User: How does a small binder cover a site where greasy side chains sit among charged ones and exposed backbone? The target is a PTS EIIA type-2 domain-containing protein from Enterococcus, and the binder is a 77-residue minibinder.

Target sequence: MIDNFVELFDQMSLASKVATYEWISQQVFPTSKEKAQAIQQVLFEREEAGDIQIEEGVILPHLEHPILAKTQVWVIRPQQPITEWSERISKVELLIVVLLAENETLAVKRQLADFMRQLADPDYLDELKAGNFTER

Starting binder: MTLEEVLEEIKSQDPKFAELAAWHVRFSVDVMEEMGVPESVKQEFYKKVRKFLKEFDYSKTAAAFNLGIRKILYSFV

The two are predicted to dock like this:
Amino acid sequence: MIDNFVELFDQMSLASKVATYEWISQQVFPTSKEKAQAIQQVLFEREEAGDIQIEEGVILPHLEHPILAKTQVWVIRPQQPITEWSERISKVELLIVVLLAENETLAVKRQLADFMRQLADPDYLDELKAGNFTER
Amino acid sequence: MTLEEVLEEIKSQDPKFAELAAWHVRFSVDVMEEMGVPESVKQEFYKKVRKFLKEFDYSKTAAAFNLGIRKILYSFV
């Protein structure tokens, strides 16, 4: 089971990068269109700045922003692979979204570091892609 | 050697490799500093990152590059 630091969104109906980033932004800020749009813009800018793929079919959208109230990691497994995600990425089977709040505590940063360390294990990534969300 | 020197070396790579790797390295060093690790530990980390940058086969994918960076992180944080 993924703990309360990592949130799971399984079987998501997401058809494109645009739809996905809109959905993420709305989940972070459901009552503020302005804040949701700001987060959405950062997600697009980060991906424009560099390739976010960490494994075949696995991307790590990430941002650090002062308007975030807390640090979160979201594991998103779409119902169907998102094809033609971008010019660089032909297929997305799993998204690992890192939302890092500014001035975050060391304890939370260590939790994030521990999670990022687990992502160096390809067996763990395969388990996540298959829908096996047991904590390691 | 300084964090900024290492980050500049990463950023001198192809843009597709640079942004995520630089973010990971900065995050890792921020954690190390807040933990109070000795400067010698940070220098060992910098040395391993720089060795990886020199030895990596840039004909490979961004995923392979980022995996290499994550494996170095695994040994320090």
């Amino acid at each position: 089971m993924i703990d309360n630091f990592v949130e799971l969104f399984d079987q998501m109906s997401l058809a494109s990068k645009v739809a996905t980033y809109e959905w993420i932004s709305q989940q972070v800020f459901p009552t503020s269109k302005e804040k949701a749009q700001a987060i959405q813009q950062v997600l697009f800018e980060r991906e424009e700045a560099g390739d976010i793929q960490i494994e075949e079919g696995v991307i790590l959208p990430h941002l650090e922003h002062p308007i975030l109230a807390k640090t979160q990691v979201w594991v998103i497994r779409p119902q169907q692979p998102i094809t033609e995600w971008s010019e660089r990425i032909s297929k997305v089977e799993l998204l690992i979204v890192v939302l890092l709040a500014e001035n975050e505590t060391l304890a939370v940063k260590r939790q994030l570091a521990d999670f990022m360390r687990q992502l160096a294990d390809p067996d763990y990534l395969d388990e996540l892609k298959a829908g096996n969300f047991t904590e390691r | 050697m300084t964090l900024e020197e290492v980050l500049e070396e990463i950023k001198s790579q192809d843009p597709k490799f640079a942004e995520l790797a630089a973010w990971h390295v900065r995050f890792s060093v921020d954690v190390m500093e807040e933990m109070g690790v000795p400067e010698s530990v940070k220098q060992e980390f910098y040395k391993k990152v720089r060795k990886f940058l020199k030895e990596f086969d840039y004909s490979k994918t961004a995923a392979a590059f980022n995996l290499g960076i994550r494996k170095i992180l695994y040994s320090f944080v």

Model: It has to bury nonpolar surface while giving polar groups partners to replace the water they lose. The starting design approaches this mainly with helices 2 and 4. All structures and outcomes here are computed, so they are plausible predictions that no measurement has confirmed. Each variant is built on and compared with the incumbent, the best design so far.

User: What does E to Q at position 34 do?

Model: Predicted binding is about the same, so the starting design remains the incumbent. On helix 2, E34 rests against the target's L106 and forms a salt bridge with its K109. Q keeps the L106 contact but gives up the bridge, and some contacts elsewhere also disappear. That charge pair seems dispensable here.

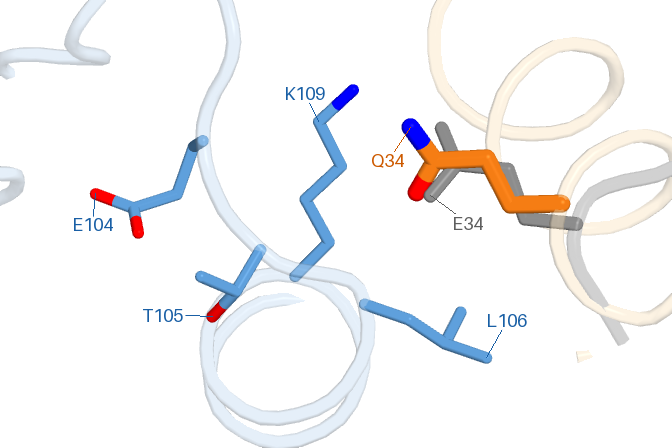
E to Q at position 34, with the old side chain gray, the new one orange and target residues E104, T105, L106 and K109 blue. Here and below, any dashes link polar atoms that lie close in one sampled model; the text goes by what most predictions agree on, which may be fewer bonds.

User: And V to G at position 31?

Model: This variant is predicted to bind far worse. V31 only grazes the target's L106, K109 and R110, while G just brushes its A113, and other contacts rearrange. Such light contacts hardly explain the loss. G is flexible and may destabilize helix 2.

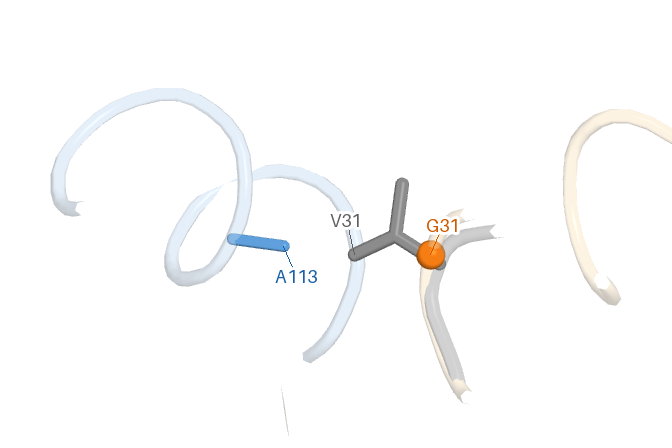
V to G at position 31 near target A113, with the old binder laid onto the new pose.

User: What about K to N at position 16 with L to T at position 67?

Model: Predicted binding is essentially unchanged, and neither change is kept. N16 retains the backbone hydrogen bond to the target's D51 and adds bonds to that residue's backbone and to target R88. On helix 4, T67 trades contact with target A120 for a hydrogen bond to the backbone of target I54. Gains and losses across the interface may cancel.

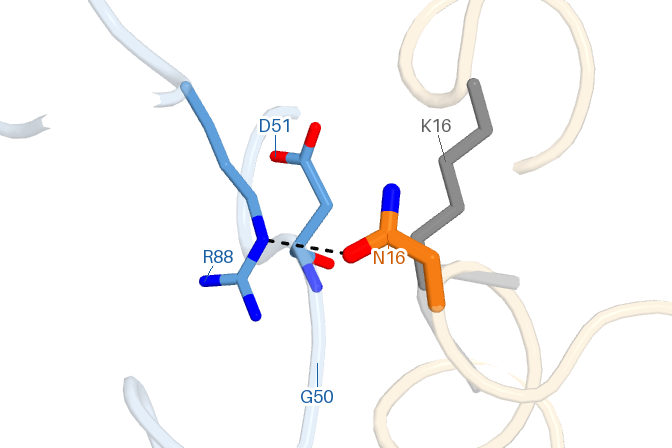
K to N at position 16, with target G50, D51 and R88.

User: How does F to V at position 27 fare?

Model: Predicted binding is weaker. The F27 ring extends from helix 2 to lie among the target's L100, K109, L112 and A113, whereas V scarcely reaches L100 and L112. New contacts elsewhere do not compensate, which suggests that this patch needs a large hydrophobic side chain.

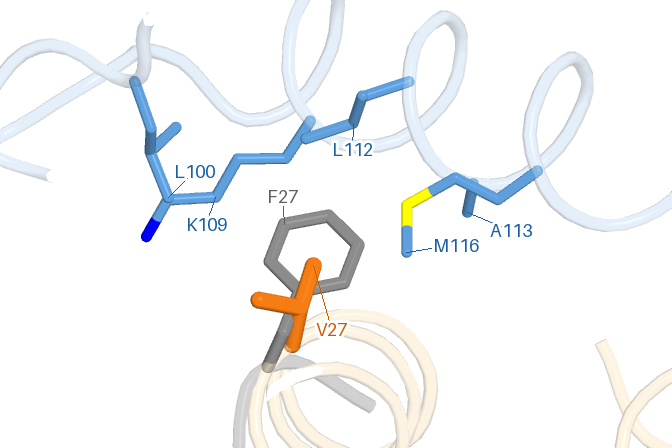
F to V at position 27, with target L100, K109, L112, A113 and M116.

User: What happens with N to Y at position 66?

Model: The variant is predicted to bind better and becomes the incumbent. N66, on helix 4, hydrogen-bonds to the backbone of the target's Q53, while Y lies against its I54. Covering that nonpolar side chain with a ring apparently outweighs losing the bond, along with some contacts from the binder's A63 and R70.

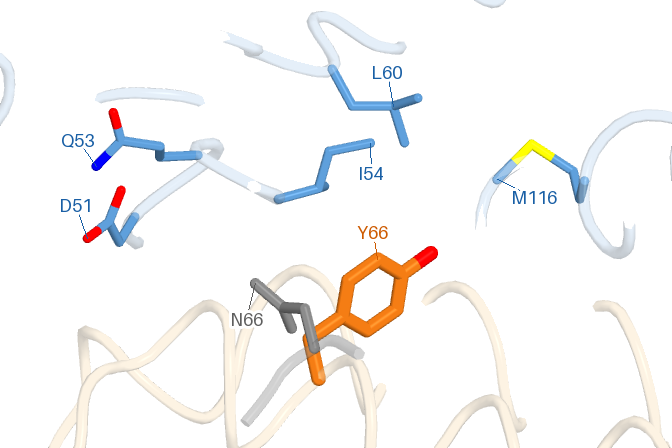
N to Y at position 66, with target D51, Q53, I54, L60 and M116.

User: And M to E at position 35?

Model: This change is computed to be favorable and is carried forward with Y66. M35, on helix 2, touches the target's L106 and R110. E still touches L106 and now forms a salt bridge with R110, a likely source of the gain, although the binder's L67 loses contact with target A120.

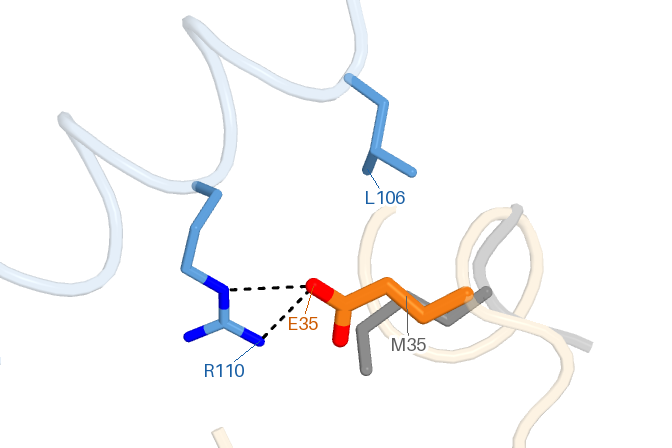
M to E at position 35, with target L106 and R110.

User: What does E to T at position 19 do?

Model: Predicted binding is much weaker. From helix 2, E19 forms a salt bridge with the target's R46, hydrogen-bonds to its H62 and touches its A49. The shorter, neutral T touches R46 and bonds to the A49 backbone, apparently a poor substitute for the reach and charge of E.

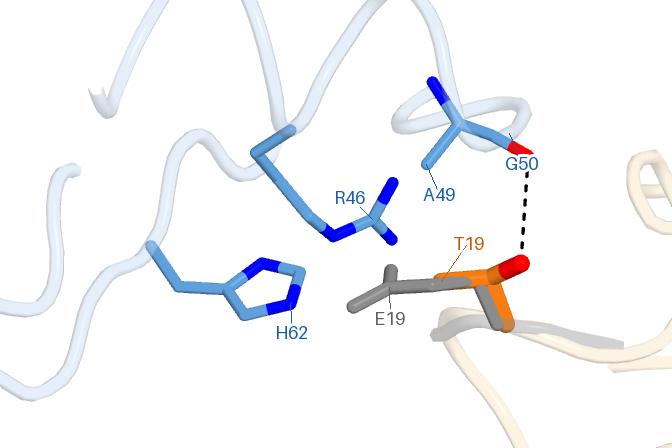
E to T at position 19, with target R46, A49, G50 and H62.

User: How about K to E at position 47 with L to R at position 67?

Model: The variant is expected to bind about as well, so the incumbent stays. Position 47, on helix 3, has no lasting target contact either way. L67 has none at this stage, but R67 forms a salt bridge with the target's E55, as does the binder's R70. These pairs may barely repay the cost of shedding water.

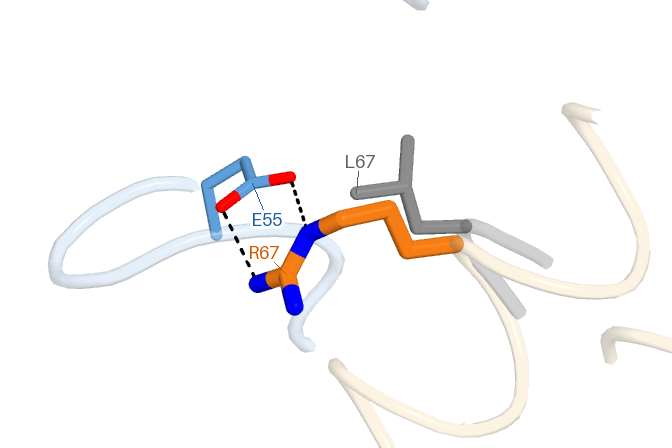
L to R at position 67, with target E55.

User: And W to S at position 23 with H to Y at position 24?

Model: This is expected to be a far weaker binder. In the incumbent's helix 2, W23 covers the target's H62 and V98, and H24 meets its M116. The variant cannot be placed reliably, so its contacts are unknown. Losing the broad W ring could leave a gap, or Y could crowd its neighbors, but neither change is isolated.

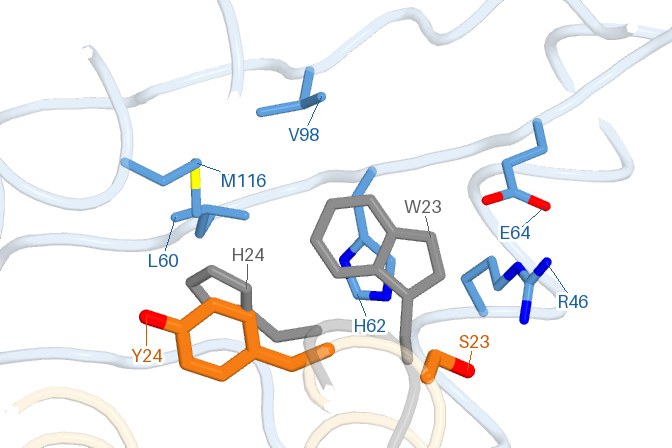
W to S at position 23 and H to Y at position 24, laid onto the earlier pose, with target residues including H62, V98 and M116.

User: What about E to D at position 34?

Model: Predicted binding holds level, and E stays. The shorter D keeps both the contact with target L106 and the salt bridge with target K109. Together with the earlier Q variant, this suggests a tolerant position.

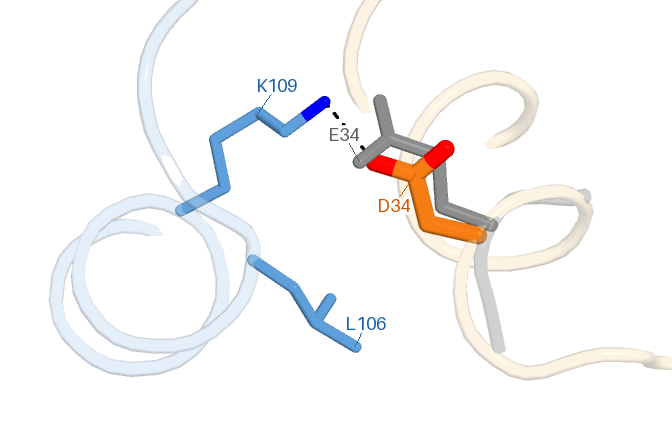
E to D at position 34, with target L106 and K109.

User: What comes of E to K at position 8 with K to R at position 71?

Model: Predicted binding is stronger, and both changes join Y66 and E35 in the incumbent. Neither position 8 on helix 1 nor position 71 on helix 4 holds a persistent target contact before or after, so the contacts do not explain the gain. An effect on overall charge or helix stability is possible, and neither change can be credited alone.

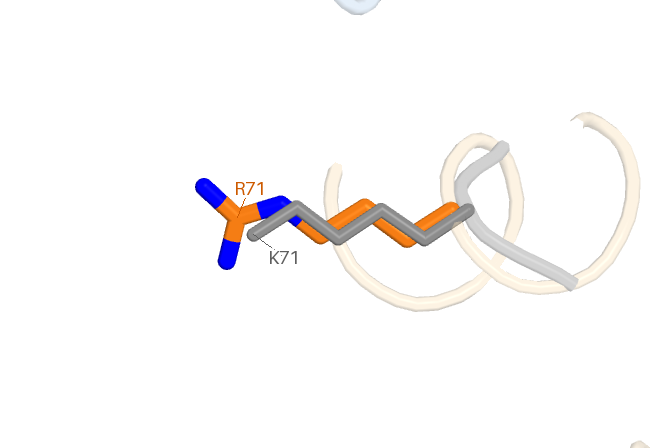
K to R at position 71, with no target residue close enough to draw.

User: And E to F at position 35?

Model: The change is computed to be strongly unfavorable. E35 touches the target's L106 and pairs with its R110, while the F variant has no dependable bound arrangement. Uncharged M is accommodated here in the starting design, so the ring's bulk or rigidity probably matters beyond the lost charge.

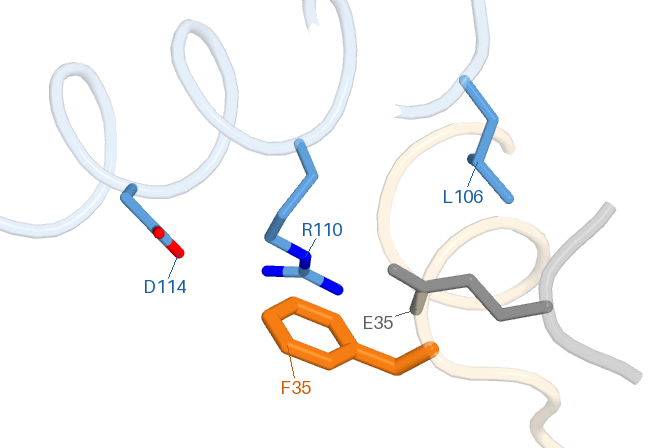
E to F at position 35, laid onto the earlier pose, with target L106, R110 and D114.

User: How does V to F at position 25 fare?

Model: It is predicted to bind much worse. Neither side chain at this helix 2 position steadily touches the target, yet the backbones of binder Y74 and V77 lose their hydrogen bonds to target R117 and R110, respectively. The larger ring may disturb the binder's own packing, though the contacts do not establish that.

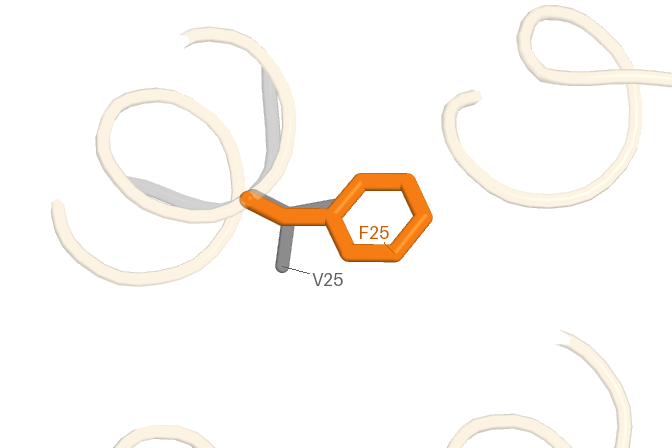
V to F at position 25, with no target residue near enough to show.

User: What does E to I at position 19 do?

Model: Predicted binding is far weaker. I keeps none of E19's contacts with the target's R46, A49 and H62, and the binder shifts, gaining some nonpolar contacts but losing polar links to target D51 and K109. As with T, the likely problem is the missing carboxylate.

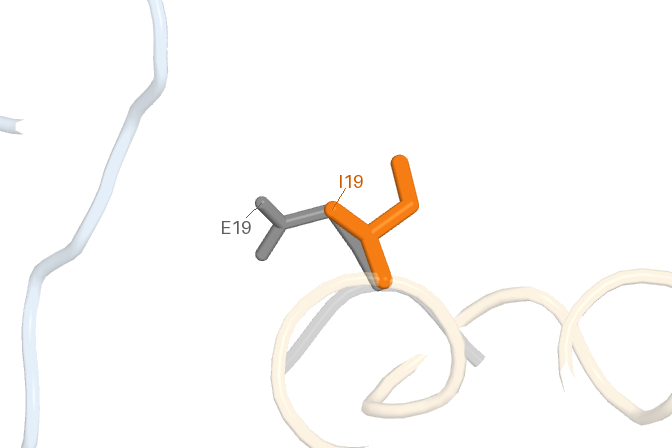
E to I at position 19, with the old binder laid onto the new pose and no target residue close enough to draw.

User: And E to D at position 34 with E to M at position 35?

Model: The pair is computed to be unfavorable. D34 preserves the contacts with target L106 and K109, while M35 keeps L106 but loses the salt bridge to target R110. The binder's V77 also loses its backbone bond to R110. Since D alone makes little difference in an earlier variant, the return to M is the likelier cause.

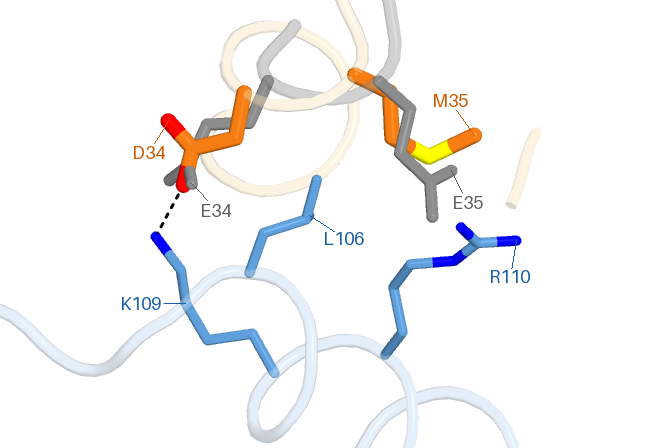
E to D at position 34 and E to M at position 35, with target L106, K109 and R110.

User: What about K to L at position 16?

Model: The variant is expected to be a much weaker binder. K16, on helix 2, makes a backbone-to-backbone hydrogen bond with the target's D51, but with L no reliable pose emerges. L has the same backbone, so that bond alone does not explain the result. A greasy side chain may be ill suited beside the target's D51 and R88.

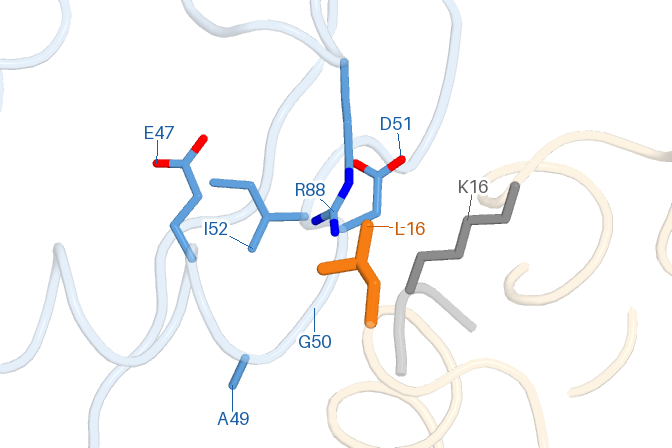
K to L at position 16, laid onto the earlier pose, with target residues including D51, I52 and R88.

User: What happens with L to S at position 20 and A to K at position 63?

Model: This variant is predicted to bind far worse. L20 on helix 2 sits against the target's I52 and H62, and A63 on helix 4 against its I54. The variant's placement is too uncertain to assign contacts. S may remove useful hydrophobic surface, and K may force a long, charged chain into a tight spot. Either or both could be responsible.

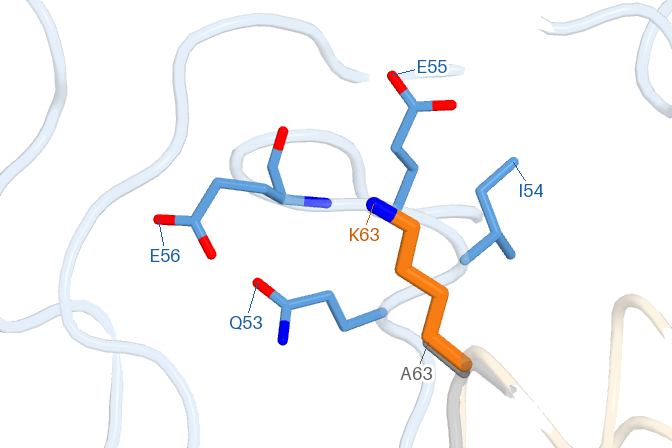
A to K at position 63, laid onto the earlier pose, with target Q53, I54, E55 and E56.

User: And K to E at position 16 with Y to Q at position 74?

Model: Predicted binding is about the same, and neither change is adopted. E16 keeps the backbone bond to target D51, adds another hydrogen bond there and forms a salt bridge with target R88, but also brings its negative charge near that of D51. On helix 4, Q74 touches target A120 in place of Y74's contacts with target R117. These effects may offset one another.

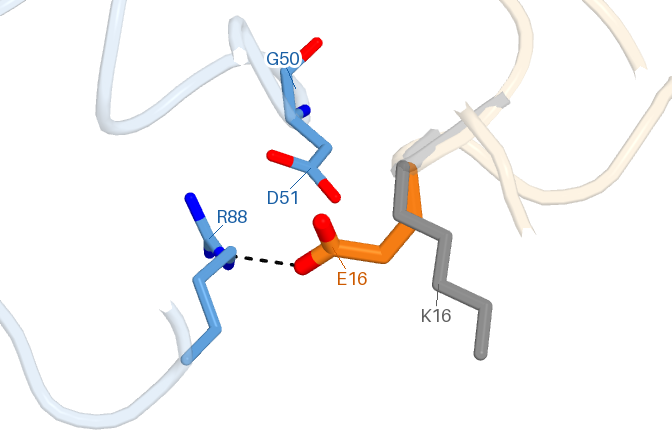
K to E at position 16, with target G50, D51 and R88.

User: Which design is best overall, and what does this target want?

Model: The best carries E to K at position 8, M to E at position 35, N to Y at position 66 and K to R at position 71. It is predicted to bind far better than the start, with a confidently modelled interface.

Final binder: MTLEEVLKEIKSQDPKFAELAAWHVRFSVDVMEEEGVPESVKQEFYKKVRKFLKEFDYSKTAAAFYLGIRRILYSFV

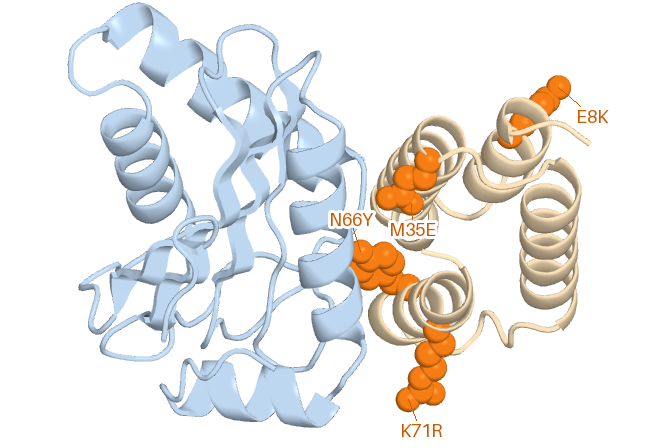
The whole final complex, with the target pale blue, the binder pale orange and side chains that differ from the start as orange spheres.

The predictions favor a helix 2 with a hydrophobic middle flanked by acidic residues: a large F27 against the target's L100 and L112, E19 reaching its R46 and H62, and E35 paired with its R110. On helix 4, they favor aromatic Y66 against target I54. Keeping the binder's L20, W23, H24 and small A63 also looks advisable, as does adopting K8 and R71, though that evidence comes only from paired changes.

Binder position 34 tolerates Q or D, and position 16 appears to accept polar side chains, but extra salt bridges do not reliably strengthen predicted binding. The predictions argue against removing the carboxylate at position 19, shrinking position 27, or placing L at position 16, G at position 31 or F at position 25 or 35.